Nanobody variants against an HxlR-family transcriptional regulator

The target is a transcriptional regulator of the HxlR family from Sediminispirochaeta, possibly one domain of it.

Target sequence, numbered from 1 along the chain: MKQIPYDVFAAGCPSRSAFLHIFSRWGVLILARLQEGPARFGTLSRSIEGISERMLSKSLKLLEEEGLIYRRELEKGPPHVEYGLTNAGTRIAEGILYVIQQLYAVMDSRGSTLSRTEKSCEEAGMN

Starting nanobody, numbered the same way: QVQLQESGGGLVQAGDSLRLSCAASGRTGSLFAVGWFRQAPGKEREFVAGIFWRVDVAHYADFVKGRFTISRDNVKNTVYLQMNSLKPEDTAVYYCAATRSLKYRISLETVNYWGQGTQVTVSS

Structures and effects alike are computed, not measured: each mutation is judged by comparing the interface scores that a structure prediction model gives with and without it.

1. The first variant is G29D, in CDR1 of the nanobody. G29 lies close to Q35 and E94 of the target but makes only slight contact with them. The mutation is predicted to be damaging, so the starting design stands. D29 gains a backbone hydrogen bond to target Q35, but its negative charge sits near the negative charge of E94, and binder R100 loses its packing on E36. Repulsion between the two acids is the likely reason.

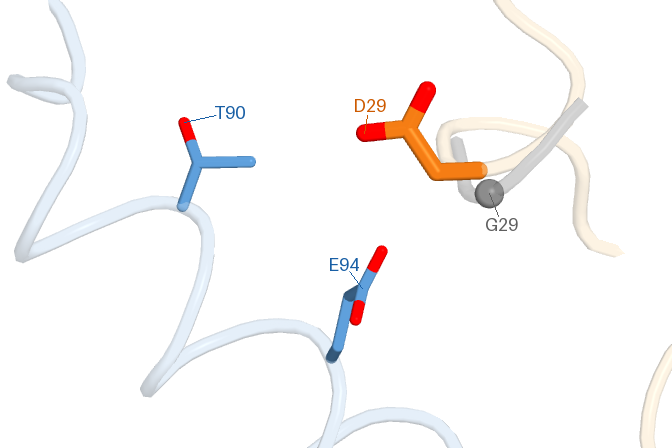
Close-up of G29D, with the old side chain in gray, the new one in orange, and target residues T90 and E94 in blue. In every panel, a dashed line is a polar contact in that particular model; some don't hold up in repeat predictions, and the text doesn't count them.

2. S30F/V55K changes CDR1 and CDR2 together. S30 makes slight contact with target Q35, E94 and L97, while V55 packs against Y98, Q101 and Q102. Computed binding goes down sharply, and neither mutation is kept. The model does not place this variant confidently, so there are no new contacts to interpret, and the pair cannot be separated.

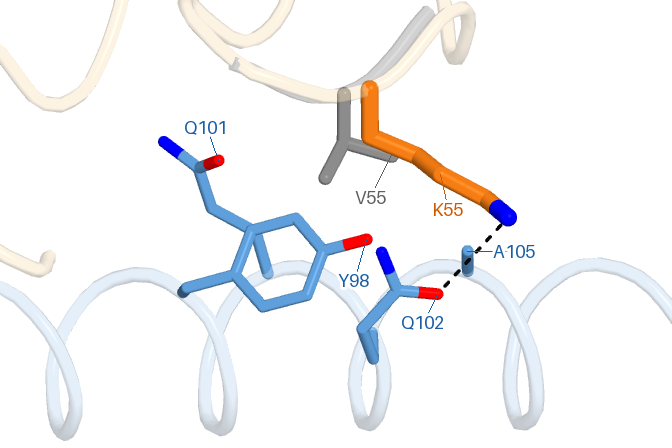
Close-up of V55K near target residues Y98, Q101, Q102 and A105.

3. W53V/S101H alters two residues at the edge of the contact. W53, in CDR2, just reaches target Q101, and S101, in CDR3, just reaches E36. The variant is expected to reduce affinity, and the starting design stays in place. Again the predicted pose is too uncertain to say what V53 or H101 does, or which of them matters more.

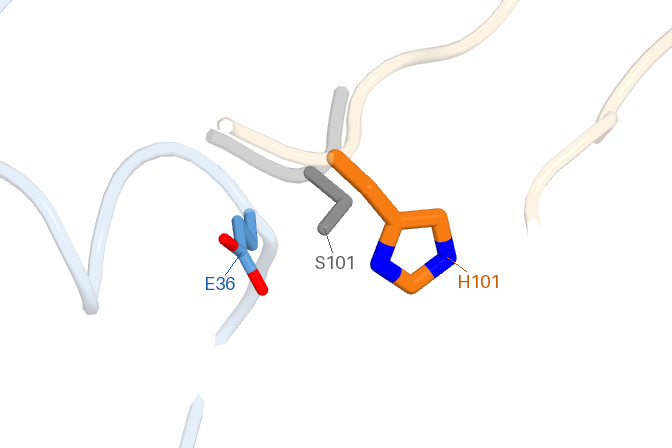
Close-up of S101H near target residue E36.

4. R54Y is a single mutation in CDR2. R54 packs against target Y98, and its backbone hydrogen-bonds to Q101. The change is predicted to be advantageous, and Y54 is carried forward. It keeps both of those interactions and adds packing on L97 and Q101. An aromatic ring probably suits this mixed surface of leucine, tyrosine and glutamine better than a long charged chain.

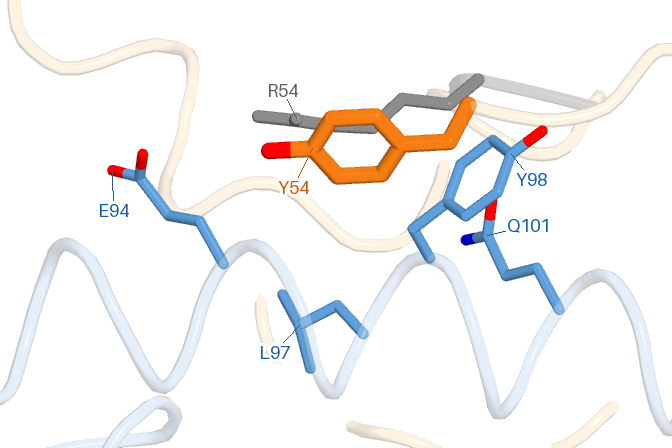
Close-up of R54Y among target residues E94, L97, Y98 and Q101.

5. F52Y/V57Y places two more tyrosines in CDR2. F52 packs on target Q101 and Y104, and V57 packs on A105. Computed binding goes up, and both mutations join the best design so far. Y52 keeps the contacts of F52, while Y57 holds A105 and adds both packing and a hydrogen bond to D108. Nearby, Y54 now packs on E94, and the backbone of G29 bonds to Q35. Tyrosine can pack like a hydrophobic residue and also offer a polar hydroxyl, which may help at position 57, though the pair is not split.

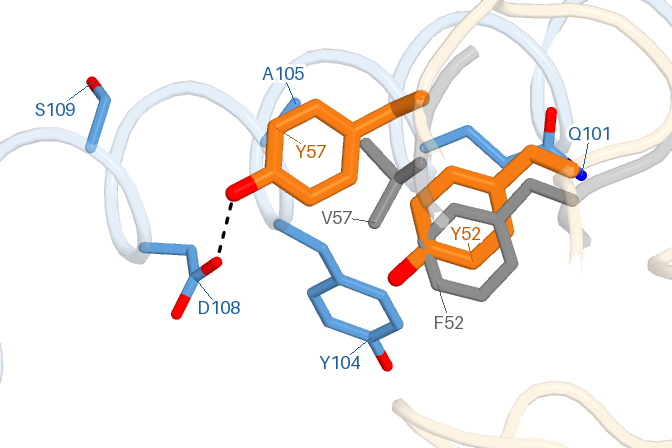
Close-up of F52Y and V57Y near target residues Q101, Y104, A105, D108 and S109.

6. G29S/A33I/L102I combines two CDR1 changes with one in CDR3. The backbone of G29 bonds to target Q35, and A33 has no steady contact. L102 packs on A32, E36 and L97, with backbone hydrogen bonds to E36 and Y104. The trio is expected to enhance affinity and is carried forward whole. S29 keeps the Q35 bond and adds packing and a hydrogen bond to E94. I33 only grazes Q101. I102 gains packing on I100 but loses its bond to Y104. Elsewhere, Y52 reaches A105 and binder R105 forms a salt bridge with D108. The added polar and hydrophobic contacts fit the gain, but no single mutation can claim it.

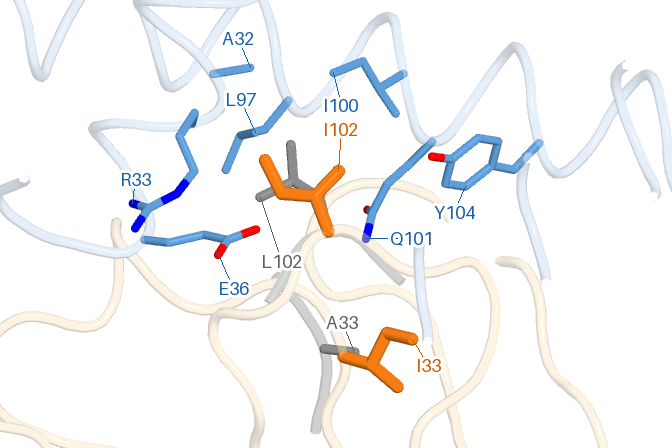
Close-up of A33I and L102I near target residues A32, R33, E36, L97, I100, Q101 and Y104.

7. Y52M/Y57W/Y104L swaps three binder tyrosines. Y52 packs on target Q101, Y104 and A105; Y57 packs on A105 and D108 and hydrogen-bonds to D108; binder Y104, in CDR3, packs on the target's own Y104. The variant is predicted to be strongly damaging, so all three tyrosines stay. M52 gives up A105, and the backbone of S29 loses its bond to Q35, yet W57 and L104 keep the contacts of the residues they replace. These modest changes do not explain so large a drop.

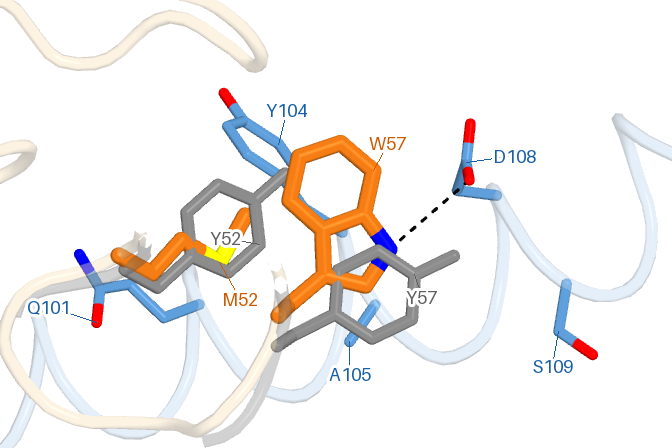
Close-up of Y52M and Y57W near target residues Q101, Y104, A105, D108 and S109.

8. Y57F/I102Y removes a hydroxyl in CDR2 and adds one in CDR3. Y57 packs on target A105 and D108 and hydrogen-bonds to D108; I102 packs on A32, E36, L97 and I100, with a backbone bond to E36. Computed binding falls steeply, and the best design so far is unchanged. F57 keeps its packing but not the hydrogen bond. The side chain of Y102 bonds to the backbone of A32, but its packing on I100 is gone, and its backbone bonds to Y104 instead of E36. The larger, more polar tyrosine may suit this hydrophobic spot poorly.

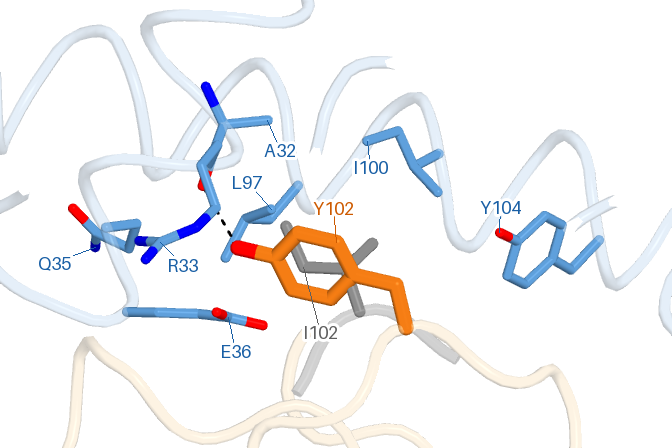
Close-up of I102Y near target residues A32, R33, Q35, E36, L97, I100 and Y104.

9. S29Y/Y52S enlarges a CDR1 residue and shrinks a CDR2 one. S29 touches target Q35 through its backbone and E94 through packing and a hydrogen bond, while Y52 packs on Q101, Y104 and A105. The pair is expected to reduce affinity and is dropped. Y29 keeps the Q35 bond but trades E94 for packing on T90. S52 retains only Q101, and the backbone of V55 loses its bond to that residue. Serine is probably too small to cover the surface that Y52 does.

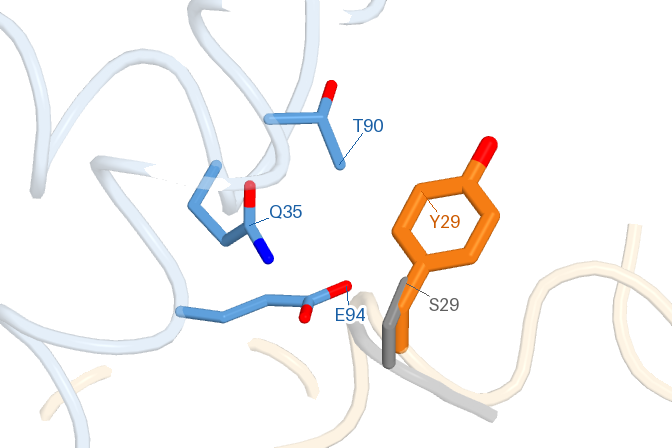
Close-up of S29Y near target residues Q35, T90 and E94.

10. S30G/Y104G introduces two glycines, in CDR1 and CDR3. S30 makes slight contact with target Q35, and binder Y104 packs on target Y104. The variant is predicted to be advantageous, and both glycines are carried forward. Each touches the target only lightly. Y54 gains a hydrogen bond to E94, and the backbone of I102 gains one to Y104, but S29 loses its backbone bond to Q35 and its packing on E94, and Y52 loses A105. With contacts both won and lost, the interface does not clearly explain the improvement.

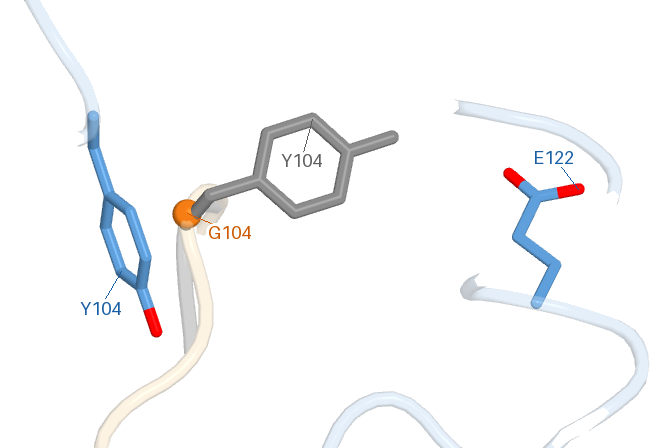
Close-up of Y104G near target residues Y104 and E122.

11. Y52K/Y57D puts opposite charges into CDR2. Y52 packs on target Q101 and Y104; Y57 packs on A105 and D108 and hydrogen-bonds to D108. The pair is predicted to be severely damaging and is not kept. K52 holds only Q101. D57 holds only A105 and brings a negative charge close to that of D108, while Y54 loses its hydrogen bond to E94. Lost aromatic packing and acid-acid repulsion both plausibly contribute.

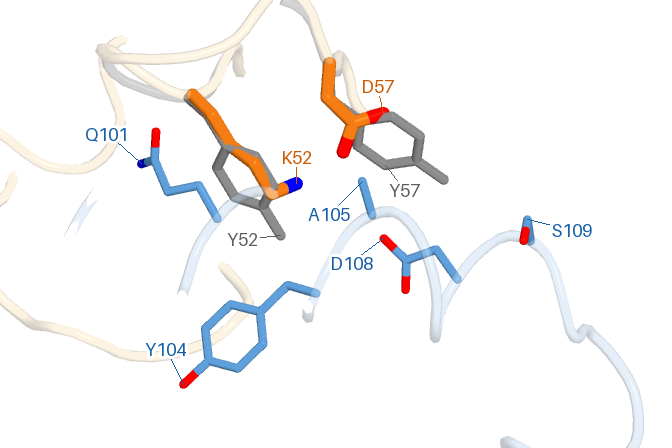
Close-up of Y52K and Y57D near target residues Q101, Y104, A105, D108 and S109.

12. Y54S/R100K/G104Y changes one CDR2 residue and two in CDR3, the last a return to the earlier tyrosine. Y54 packs on target E94, L97, Y98 and Q101, with a side-chain hydrogen bond to E94 and a backbone one to Q101. R100 packs on E36, and G104 grazes Y104. Computed binding goes down, and the best design so far remains. S54 keeps only the backbone bond, whereas K100 still packs on E36 and Y104 packs on its target namesake. The loss of the Y54 ring is a likely cause, though the three mutations are not separated.

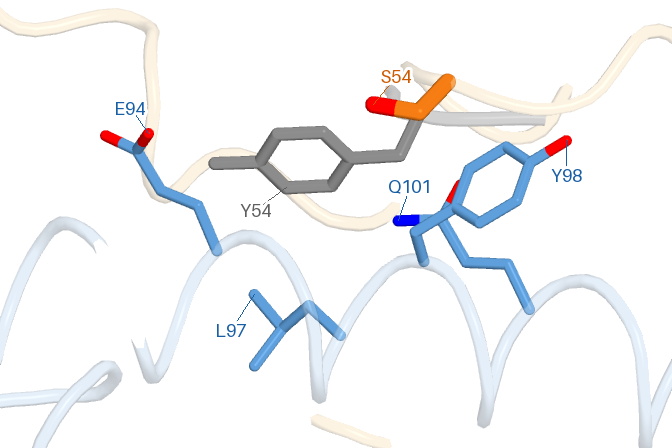
Close-up of Y54S near target residues E94, L97, Y98 and Q101.

13. F32I is a single mutation in CDR1. F32 packs on target L97, I100, Q101 and Y104, and its backbone hydrogen-bonds to Q101. The change is predicted to be highly damaging, and F32 stays. I32 packs on L97 alone. Hydrogen bonds from Y54 to E94, from the backbone of V55 to Q101 and from Y57 to D108 disappear too. Isoleucine is hydrophobic, but it is smaller than phenylalanine and has no aromatic ring, and it probably cannot span the same patch.

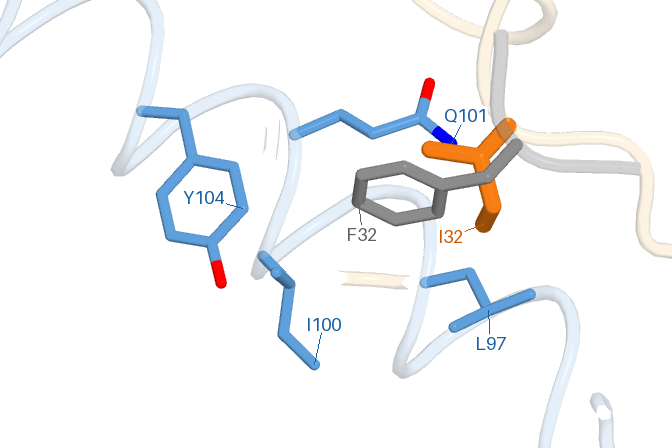
Close-up of F32I near target residues L97, I100, Q101 and Y104.

14. Y52E/V55L pairs a charged replacement with a conservative one in CDR2. Y52 packs on target Q101 and Y104; V55 packs on Y98, Q101 and Q102 and bonds to Q101 through its backbone. The variant is expected to reduce affinity greatly, and neither mutation is retained. L55 reproduces every contact of V55, while E52 keeps only Q101. Y54 also loses its hydrogen bond to E94. The contacts point towards the replacement of an aromatic ring by a charged chain at position 52, without proving it.

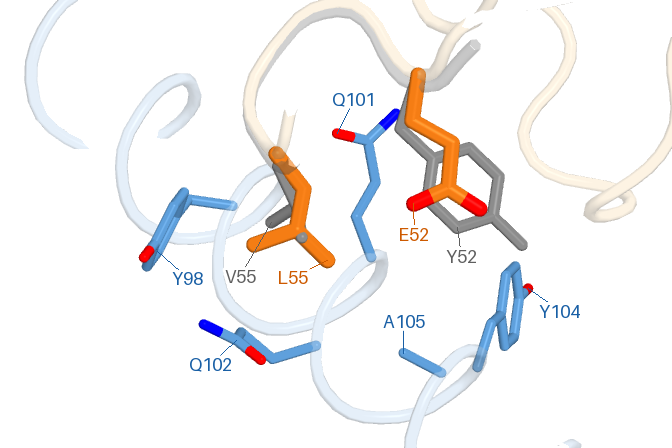
Close-up of Y52E and V55L near target residues Y98, Q101, Q102, Y104 and A105.

15. S29R/Y57F alters CDR1 and CDR2. S29 hydrogen-bonds to target E94; Y57 packs on A105 and D108 and hydrogen-bonds to D108. The pair is predicted to be tolerated, with essentially no change, and the best design so far keeps S29 and Y57. R29 forms a salt bridge with E94 and packs on it and T90, while F57 keeps its packing but loses the hydrogen bond. A favorable charge pairing may offset that loss.

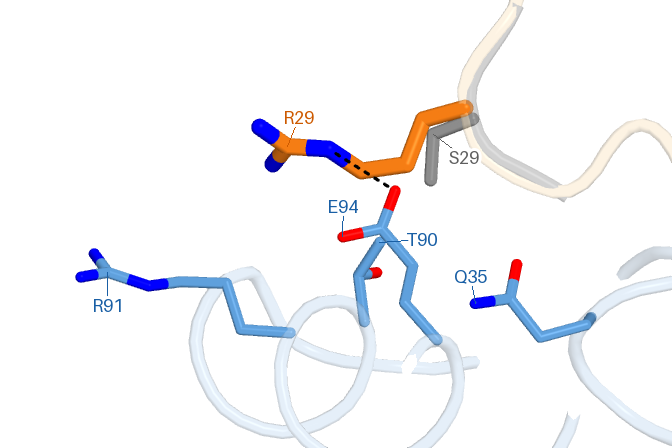
Close-up of S29R near target residues Q35, T90, R91 and E94.

16. F32I/Y54R replaces two aromatic residues at once. F32 packs on target L97, I100, Q101 and Y104, and Y54 on E94, L97, Y98 and Q101; both also bond to Q101 through their backbones. Computed binding collapses, and both aromatics are kept. No confident arrangement is predicted, so the new contacts cannot be read, but F32I alone is already predicted to be highly damaging.

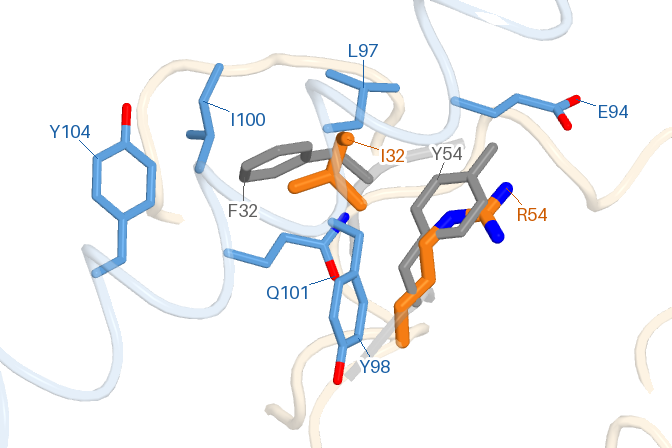
Close-up of F32I and Y54R near target residues E94, L97, Y98, I100, Q101 and Y104.

17. Y54R tests that CDR2 position alone, restoring the original arginine. Y54 packs on target E94, L97, Y98 and Q101 and hydrogen-bonds to E94, with a backbone bond to Q101. The mutation is predicted to be strongly damaging, and Y54 remains. R54 keeps the backbone bond and its packing on E94 and Y98, but loses L97, Q101 and the side-chain hydrogen bond. The aromatic ring likely covers this surface better, even with an acid nearby.

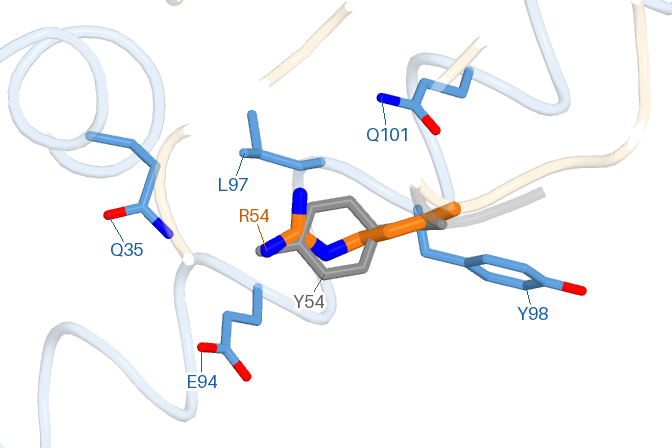
Close-up of Y54R near target residues Q35, E94, L97, Y98 and Q101.

18. R100G/R105N removes two positive charges from CDR3. R100 packs on target E36, and R105 forms a salt bridge with D108. The pair is expected to reduce affinity, and both arginines stay. G100 only grazes E36, and N105 has no steady contact. S29 and Y54 also lose their hydrogen bonds to E94. Losing positive charge beside acidic residues is a plausible reason, but the two mutations are not separated.

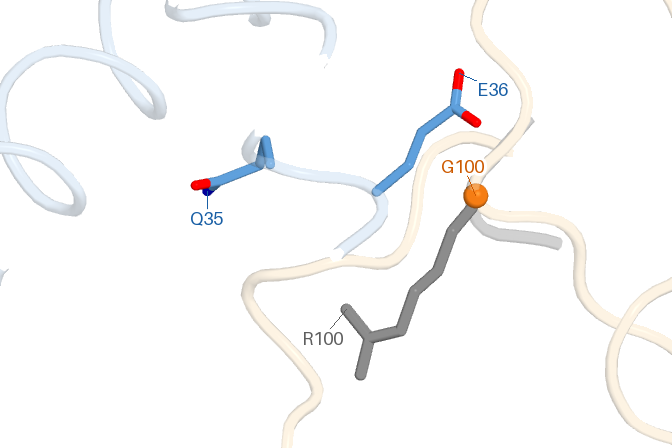
Close-up of R100G near target residues Q35 and E36.

The overall best is the design reached with S30G/Y104G, which carries G29S, S30G, A33I, F52Y, R54Y, V57Y, L102I and Y104G. Its computed binding is far better than that of the starting nanobody, and its interface is predicted with confidence.

Final nanobody: QVQLQESGGGLVQAGDSLRLSCAASGRTSGLFIVGWFRQAPGKEREFVAGIYWYVDYAHYADFVKGRFTISRDNVKNTVYLQMNSLKPEDTAVYYCAATRSIKGRISLETVNYWGQGTQVTVSS

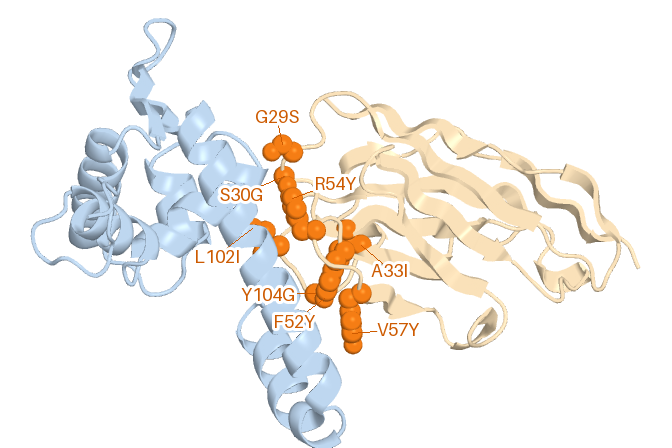
The whole final complex, with the target in pale blue, the nanobody in pale orange, and the side chains that differ from the start as orange spheres.

What this target wants from a binder, as far as the predictions show, is an aromatic surface with a few well-placed polar groups. They favor phenylalanine at 32 and tyrosine at 54, the two positions best supported by single mutations. At 52 they favor an aromatic residue: methionine, serine, lysine and glutamate all appear in losing variants, though always with other changes. At 57, tyrosine packs on target A105 and D108 and bonds to D108; phenylalanine is tolerated alongside S29R, while aspartate is best avoided. Position 102 favors a branched hydrophobic residue such as isoleucine, with tyrosine suspect. At 29, serine fits, arginine looks acceptable beside E94, and aspartate does not. Arginines at 100 and 105 suit the acidic E36 and D108, so keep them. Glycines at 30 and 104 come with a gain that the contacts leave unexplained. Above all, avoid placing acids near E94 or D108, and do not assume that positive charge helps everywhere: at 54, the ring is favored over arginine.